Side-chain recognition between a minibinder and a TubC docking domain protein

The target is a TubC N-terminal docking domain-containing protein from Sphaerotilaceae.

Target sequence: MGAPELLHHLRGAGLVLTLTPAGGLHVAPRTALTDDHRAAIRTERDALVLALQAEAQDPPSRRSSNPLMTPEQGDECHAGGWDDAELSAFTAREARFIRMGRVADAEHLAERLTLRDRQRDDRRLCLECAALADNRRCLVALSGRLAGADRRIEPVQTILQRCPGFMRASGLA

Starting minibinder: MDLDYYIDILAELYLHYLKSGEKYYFNQFLSLFEDVFKKIKDDEELMKEFKELVKINIGEGALMFIEYFRRKQ

The two are predicted to dock like this:
Amino acid sequence: MGAPELLHHLRGAGLVLTLTPAGGLHVAPRTALTDDHRAAIRTERDALVLALQAEAQDPPSRRSSNPLMTPEQGDECHAGGWDDAELSAFTAREARFIRMGRVADAEHLAERLTLRDRQRDDRRLCLECAALADNRRCLVALSGRLAGADRRIEPVQTILQRCPGFMRASGLA
Amino acid sequence: MDLDYYIDILAELYLHYLKSGEKYYFNQFLSLFEDVFKKIKDDEELMKEFKELVKINIGEGALMFIEYFRRKQ
């Protein structure tokens, strides 16, 4: 299956695919993604990026005002479209997660934080916390200051939570 | 309100609690569940959608938390 055909199939399944400023691929809504979708996107990622780039280079035409085409109103089909502030925050977060060694899930984590910002949710990842030690321990928990947690907890670094011991890491957006 | 966003977090918290027994994550789950419940309790369509998402993504047994918080109010 070629990339244009895969893109059509994914859109038919209700997925919106966009390019991130880091040159990556953003796919939404997350609830419409199946394991089969994830596998196909992983395999064809570069081709999907090129197909989306080619669509961005195709200028609007009189035919584009037809609702059956991919018109300028296709931007509304990308309901999760990113403004400049969101793009800047996403890029900085993805780069930071990559520097922390999370190459495989950095894009997903950064996307999740964009969704958090849109919900105005105050939850944080342990990856955003200064108390997360290099050995995956929580320094607050080790000191006995994290209620309800084992002192030796190895927290799940990627779950958004309202942690009473959260300490903002330096340079975090 | 994006119920999918909150359901993803609820499911992760609950699944980790079930695997680890760590009550810290159960407490985080209950806190978020209550937050969502309070925001949607008066909206019949959102409550119907939330119940469906709980059943699909967390488990039918987790519907008891809706009743728990309904009685608590």
């Amino acid at each position: 299956m070629g990339a244009p055909e895969l893109l059509h199939h994914l859109r038919g399944a209700g997925l919106v695919l966009t390019l991130t400023p880091a040159g990556g691929l953003h796919v939404a809504p997350r609830t419409a993604l199946t394991d089969d979708h994830r596998a196909a996107i992983r395999t064809e990622r570069d081709a999907l990026v090129l197909a989306l780039q080619a669509e961005a280079q195709d200028p609007p035409s009189r035919r584009s005002s037809n609702p059956l085409m991919t018109p300028e109103q296709g931007d509304e089909c990308h309901a999760g479209g990113w403004d400049d502030a969101e793009l800047s925050a996403f890029t900085a977060r993805e780069a930071r997660f990559i520097r922390m060694g999370r190459v495989a899930d950095a894009e997903h984590l950064a996307e999740r934080l964009t969704l958090r910002d849109r919900q105005r949710d105050d939850r944080r990842l342990c990856l955003e916390c200064a108390a997360l030690a290099d050995n995956r321990r929580c320094l607050v928990a080790l000191s006995g200051r994290l209620a309800g947690a084992d002192r030796r907890i190895e927290p799940v670094q990627t779950i958004l939570q309202r942690c009473p011991g959260f300490m903002r890491a330096s340079g975090l957006a | 309100m994006d119920l999918d966003y909150y359901i993803d977090i609820l499911a992760e918290l609950y699944l980790h609690y079930l695997k680890s027994g760590e009550k810290y994550y159960f407490n985080q789950f209950l806190s978020l569940f209550e937050d969502v419940f309070k925001k949607i309790k008066d909206d019949e369509e959102l409550m119907k959608e939330f119940k469906e998402l709980v059943k699909i993504n967390i488990g039918e047994g987790a519907l008891m938390f809706i009743e728990y918080f309904r009685r608590k109010q």

All structures and outcomes here come from computational prediction, and none has been measured.

The first variant combines D8E and E12W in the binder's first helix. Asp8 grazes the target's Arg112, while Glu12 forms a salt bridge with that arginine and rests against Ile159. The computed result is much weaker binding than the starting design's. No reliable pose emerges. Trading a charge partner for a bulky indole is a plausible cause, though the two mutations are not separated.

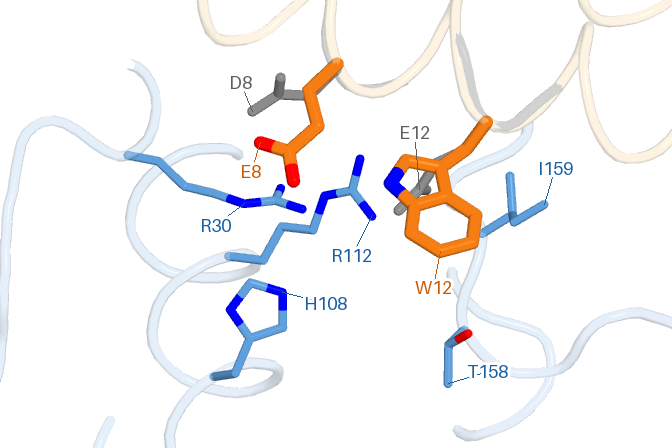
E12W and D8E laid onto the earlier pose near target Arg112 and Ile159, with old side chains gray, new ones orange and target residues blue. Throughout, dashed lines are the polar contacts of just the one model drawn; the description keeps to bonds found in a majority of the models.

Y25N alters the second helix, where Tyr25 lies against the target's Ile153 and hydrogen-bonds to the Val156 backbone. Predicted binding deteriorates sharply. Asn25 makes no lasting contact, probably because it is too short to reach either partner.

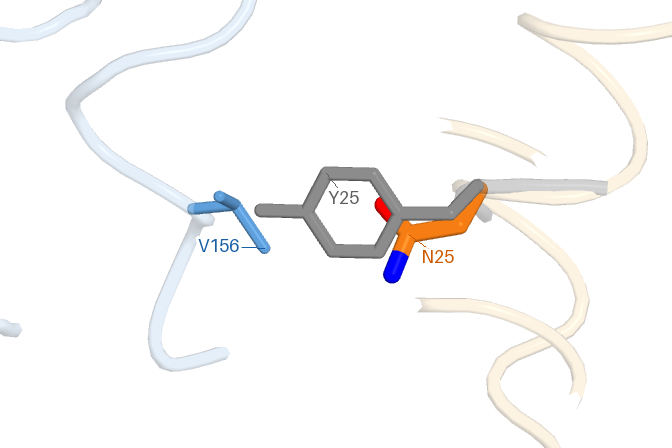
Y25N near target Val156, with the old binder laid onto the new pose.

D2Y and S31D come together. Asp2, in the opening loop, makes a backbone hydrogen bond to the target's Gln119, and Ser31, in the second helix, brushes Arg123 and Arg162. Modelled affinity is higher, and this variant becomes the running best. Tyr2 leans on Gln119, and Asp31 forms salt bridges with both arginines, which the binder's Asp35 also engages. Added negative charge should suit this basic patch, but either mutation could supply the gain.

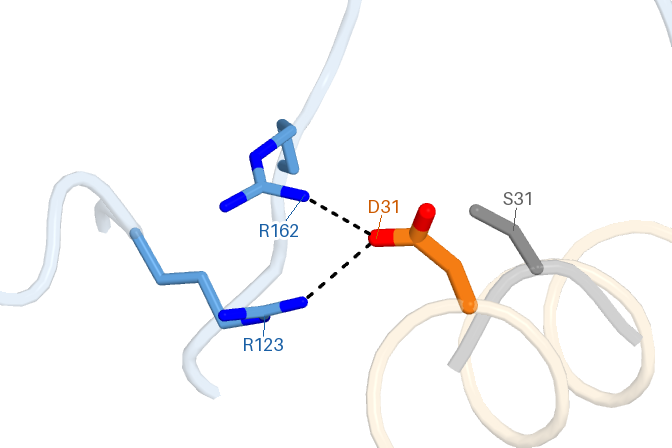
S31D beside target Arg123 and Arg162.

D8Q and I9D change neighbours in the first helix. Here Asp8 pairs with the target's Arg30, and Ile9 sits against Leu160. The variant loses much of its predicted affinity. Gln8 finds no stable partner, and the pose shifts as Asp9 pairs with Arg112 and Arg123. Despite some fresh contacts, the binder's Glu12 loses Arg112, and its Asp31 and Asp35 lose Arg123. A charge at this hydrophobic position may compete with established salt bridges.

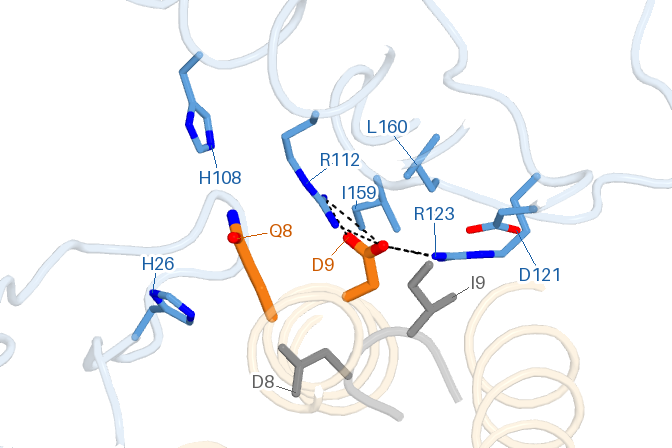
I9D and D8Q among target Arg112, Arg123, Ile159 and Leu160.

Y24W enlarges a ring in the second helix that covers the target's Leu146, Gly148, Ala149 and Gln161, with a hydrogen bond to the last. The predicted outcome is a gain of affinity, and the mutation is carried forward. Trp24 keeps the hydrogen bond and the first three contacts, and extends to Ile153 and Cys163. The indole likely covers more nonpolar loop surface while still offering a hydrogen-bond donor.

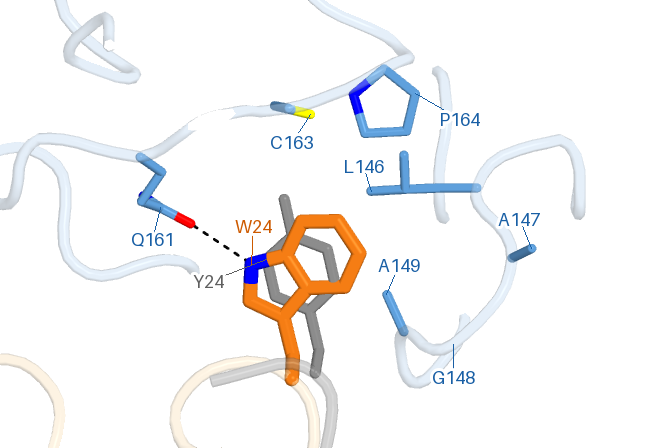
Y24W against target Leu146, Gly148, Ala149, Gln161 and Cys163.

L46M and M64F fall in the third and fourth helices, at positions with no persistent target contact. Computed binding is essentially unaltered, so the running best stands. The new side chains also stay off the target, which presumably explains the indifference.

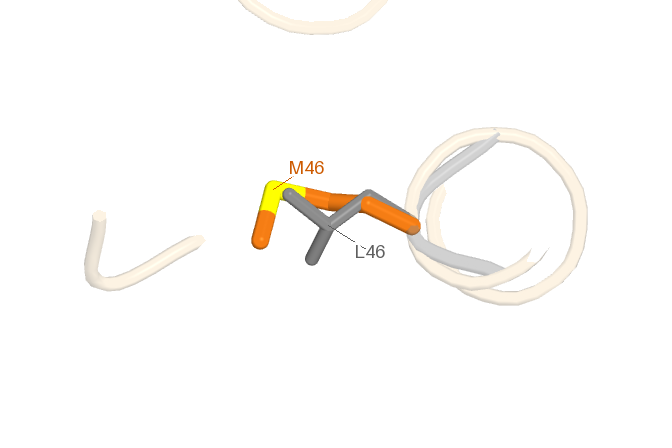
L46M with the old binder laid onto the new pose and no target residue near enough to draw.

I56F and N57H replace two third-helix residues, neither in steady touch with the target. Predicted binding remains comparable, and the pair is not kept. Neither new ring establishes a contact.

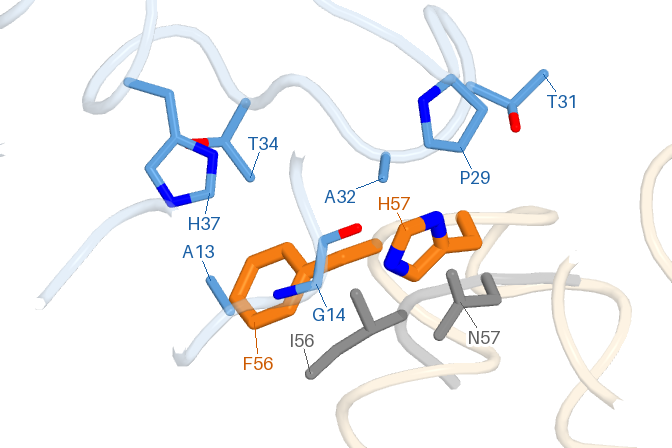
I56F and N57H with target Pro29, Thr31, Ala32 and His37.

Y5H affects a first-helix tyrosine that touches the target's Leu115, Arg116, Gln119, Asp121 and Leu160 and hydrogen-bonds to Asp121. Modelled affinity is far lower than that of the running best. His5 preserves the hydrogen bond and the contacts with Arg116 and Gln119, but loses both leucines. The larger ring's hydrophobic packing therefore seems essential.

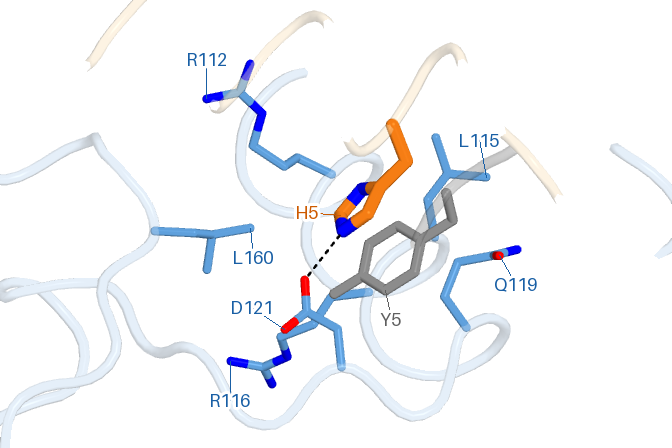
Y5H amid target Leu115, Arg116, Gln119, Asp121 and Leu160.

L15K is paired with L32P. Leu15, in the first helix, has no regular target partner, whereas Leu32, in the second, lies along the target's Arg123. The variant suffers a large loss of predicted affinity. Lys15 stays clear and Pro32 still meets Arg123, but the pose moves and the binder's Tyr6 leaves Gln119. Proline may distort the helix between Asp31 and Asp35, although the lysine could also contribute.

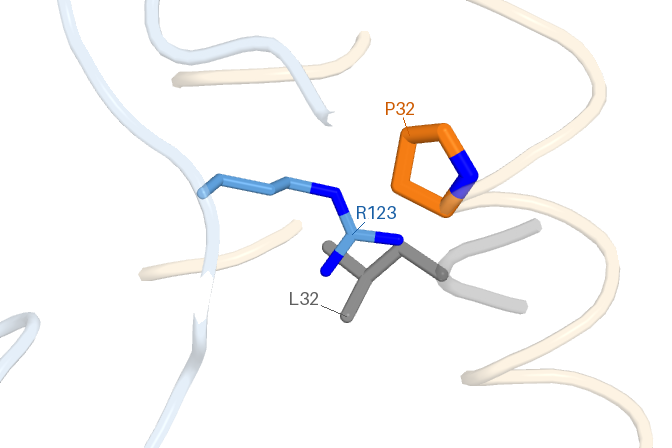
L32P beside target Arg123.

D8E is tried alone, with Asp8 now resting on the target's His26. The prediction is no appreciable change, and Asp8 is retained. Glu8 touches Thr20, hydrogen-bonds to His108 and pairs with Arg112, while the binder's Tyr6 gains a hydrogen bond to Gln119. These contacts bring no evident benefit. The tolerance does suggest that E12W drove the first variant's loss, albeit in a different background.

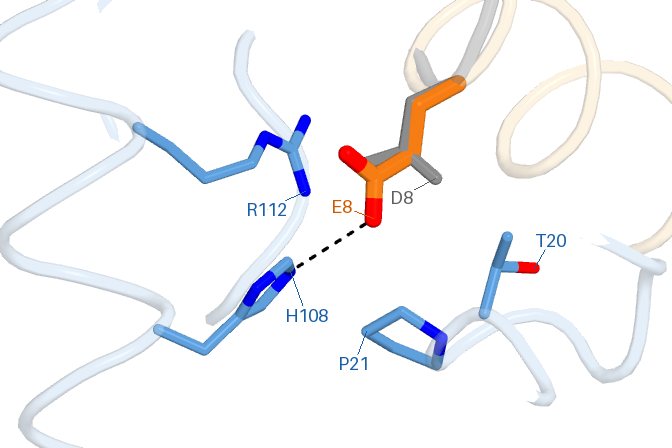
D8E near target Thr20, His108 and Arg112, with the old binder laid onto the new pose.

Y6T removes a first-helix ring that lies against the target's Gln119. Computed binding is weaker. Thr6 makes no sustained contact, and its short, branched side chain probably cannot span the gap.

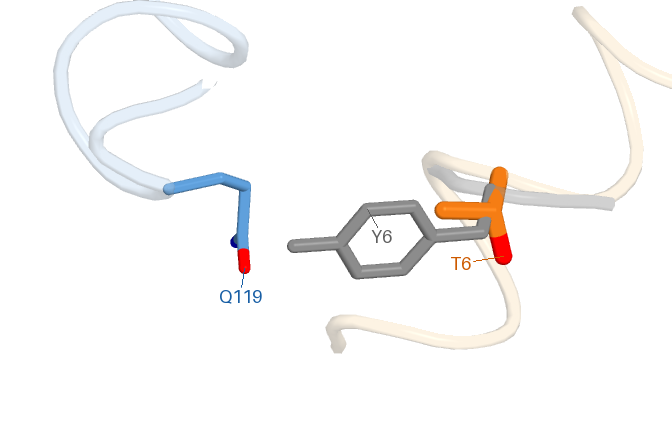
Y6T near target Gln119.

D4E lengthens a first-helix residue that skims the target's His26. Modelled binding stays about level, leaving the running best in place. Glu4 settles against His26, but this contact apparently counts for little.

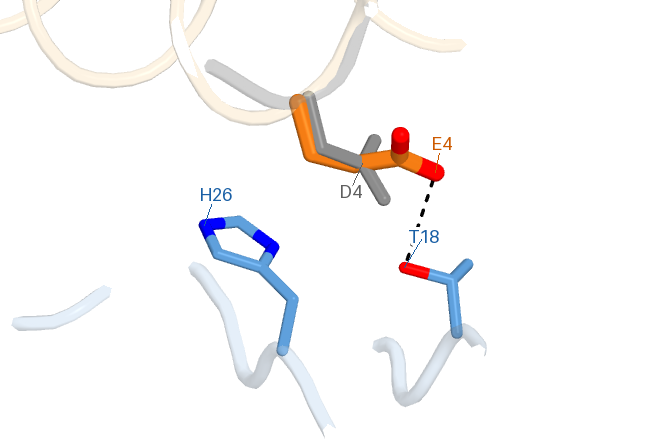
D4E near target Thr18 and His26.

D8N accompanies E22L. Asp8 rests on the target's His26, and Glu22, in the loop between the first two helices, only grazes Ile153. Predicted affinity is lower. Asn8 has no stable contact, and Leu22 meets Ile153 while the binder's Trp24 loses it. Leucine may simply displace a useful contact, or the missing charge at position 8 may matter.

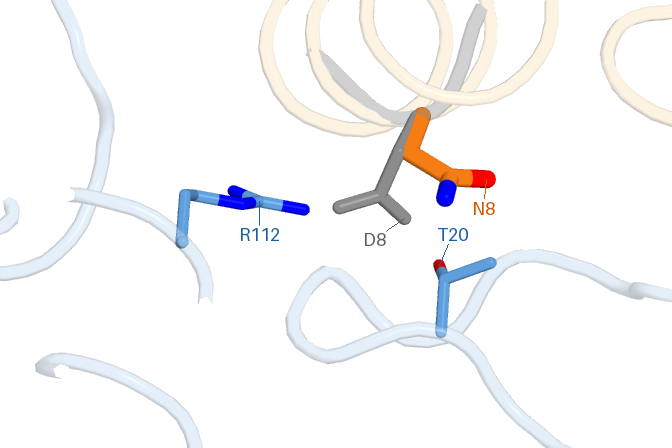
D8N near target Thr20 and Arg112, with the old binder laid onto the new pose.

D8T and E12M replace the aspartate beside the target's His26 and the glutamate that engages Arg112 and Ile159. The variant's computed affinity falls steeply. Again there is no dependable pose. Both variants lacking Glu12 behave this way, suggesting that its salt bridge anchors the helix, though both also alter position 8.

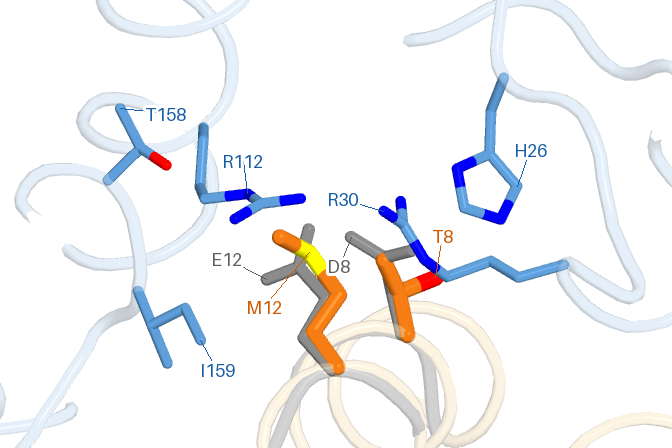
E12M and D8T laid onto the earlier pose near target His26, Arg112 and Ile159.

Y6H and E22R change the residues that contact the target's Gln119 and, faintly, Ile153. The predicted outcome is a large loss of affinity. His6 still reaches Gln119, and Arg22 only brushes Asp150 and Ile153. The pose shifts, bringing the binder's His16 onto Ile159 and taking its Trp24 off Ile153. Positive charge may be unwelcome near so many target arginines, but the contacts do not settle the cause.

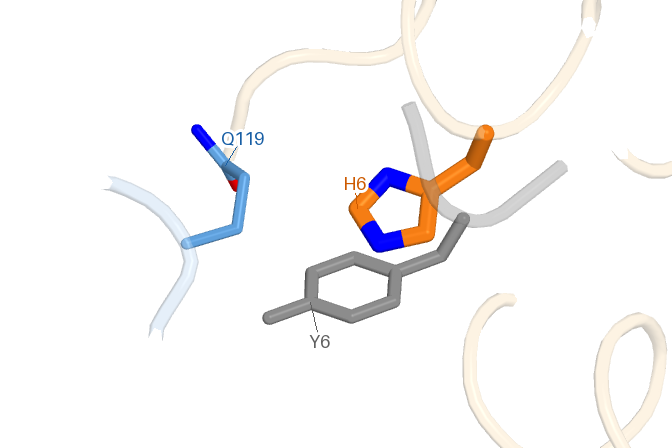
Y6H beside target Gln119.

D4L and L13Q both lie in the first helix, where Asp4 skims the target's His26 and Leu13 presses on Ile159. Computed binding is tighter, making this the running best. Leu4 just reaches Arg30, and Gln13 hydrogen-bonds to the Leu160 backbone. The binder's Tyr25 takes up contact with Ile159, and its Asp8 pairs with Arg38. Satisfying a backbone group while Ile159 stays covered could explain the gain, though neither mutation is tested alone.

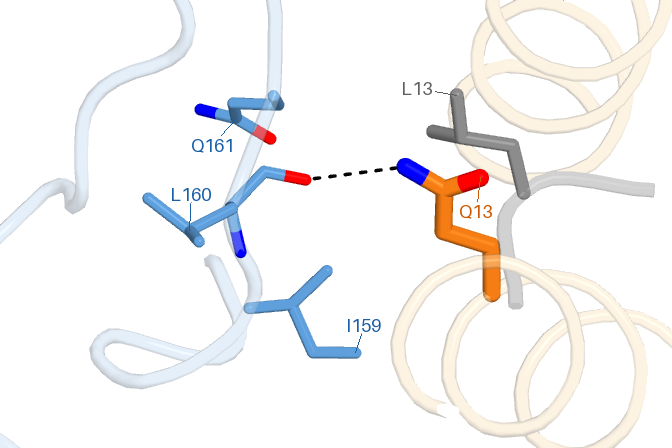
L13Q beside target Ile159, Leu160 and Gln161.

Y6L and H16M replace first-helix rings that touch the target's Gln119 and Val156, respectively. Predicted binding deteriorates greatly. Met16 reaches both Val156 and Ile159, but Leu6 loses its hold and the pose shifts. The binder's Tyr2 gives up its backbone hydrogen bond to Gln119, Asp8 trades Arg38 for Arg112, and Trp24 leaves Ile153. Losing Tyr6 probably contributes, as Y6T suggests.

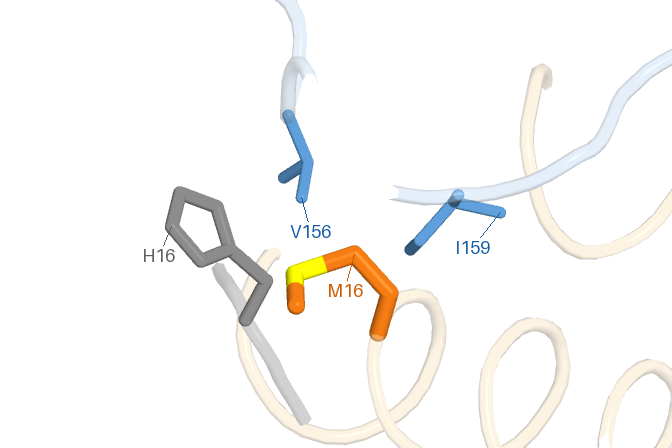
H16M near target Val156 and Ile159.

The best design overall carries D2Y, D4L, L13Q, Y24W and S31D. It has a confidently modelled interface and is predicted to bind far better than the starting design.

Final minibinder: MYLLYYIDILAEQYLHYLKSGEKWYFNQFLDLFEDVFKKIKDDEELMKEFKELVKINIGEGALMFIEYFRRKQ

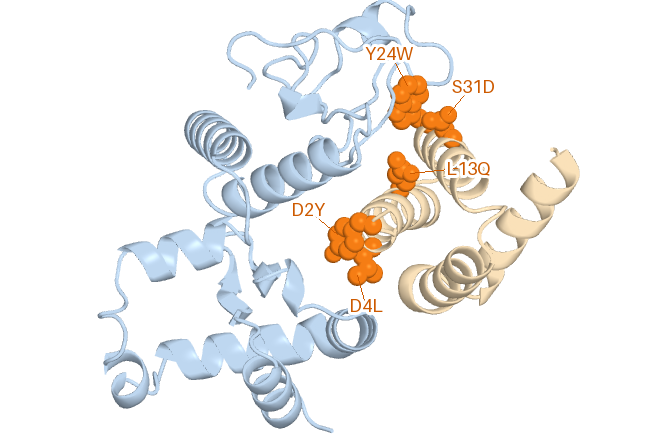
The final complex, with the target pale blue, the binder pale orange and side chains that differ from the start as orange spheres.

The predictions favor a binder whose first two helices present large aromatic rings and well-placed acids. The clearest preferences are Tyr5 against the target's Leu115 and Leu160, Tyr6 at Gln119, Trp24 over the loop around Leu146, and Tyr25 reaching the Val156 backbone. Evidence from paired mutations supports Glu12 facing Arg112, Asp31 joining Asp35 at Arg123 and Arg162, a hydrophobic residue at position 9, and Gln13 at the Leu160 backbone. Position 8 accepts either acid, and the changes tried in the third and fourth helices make little difference. The models argue against shrinking the key rings and, less directly, against removing the charge at position 12, placing an acid at 9 or a proline at 32, and disturbing the contact between Trp24 and the target's Ile153.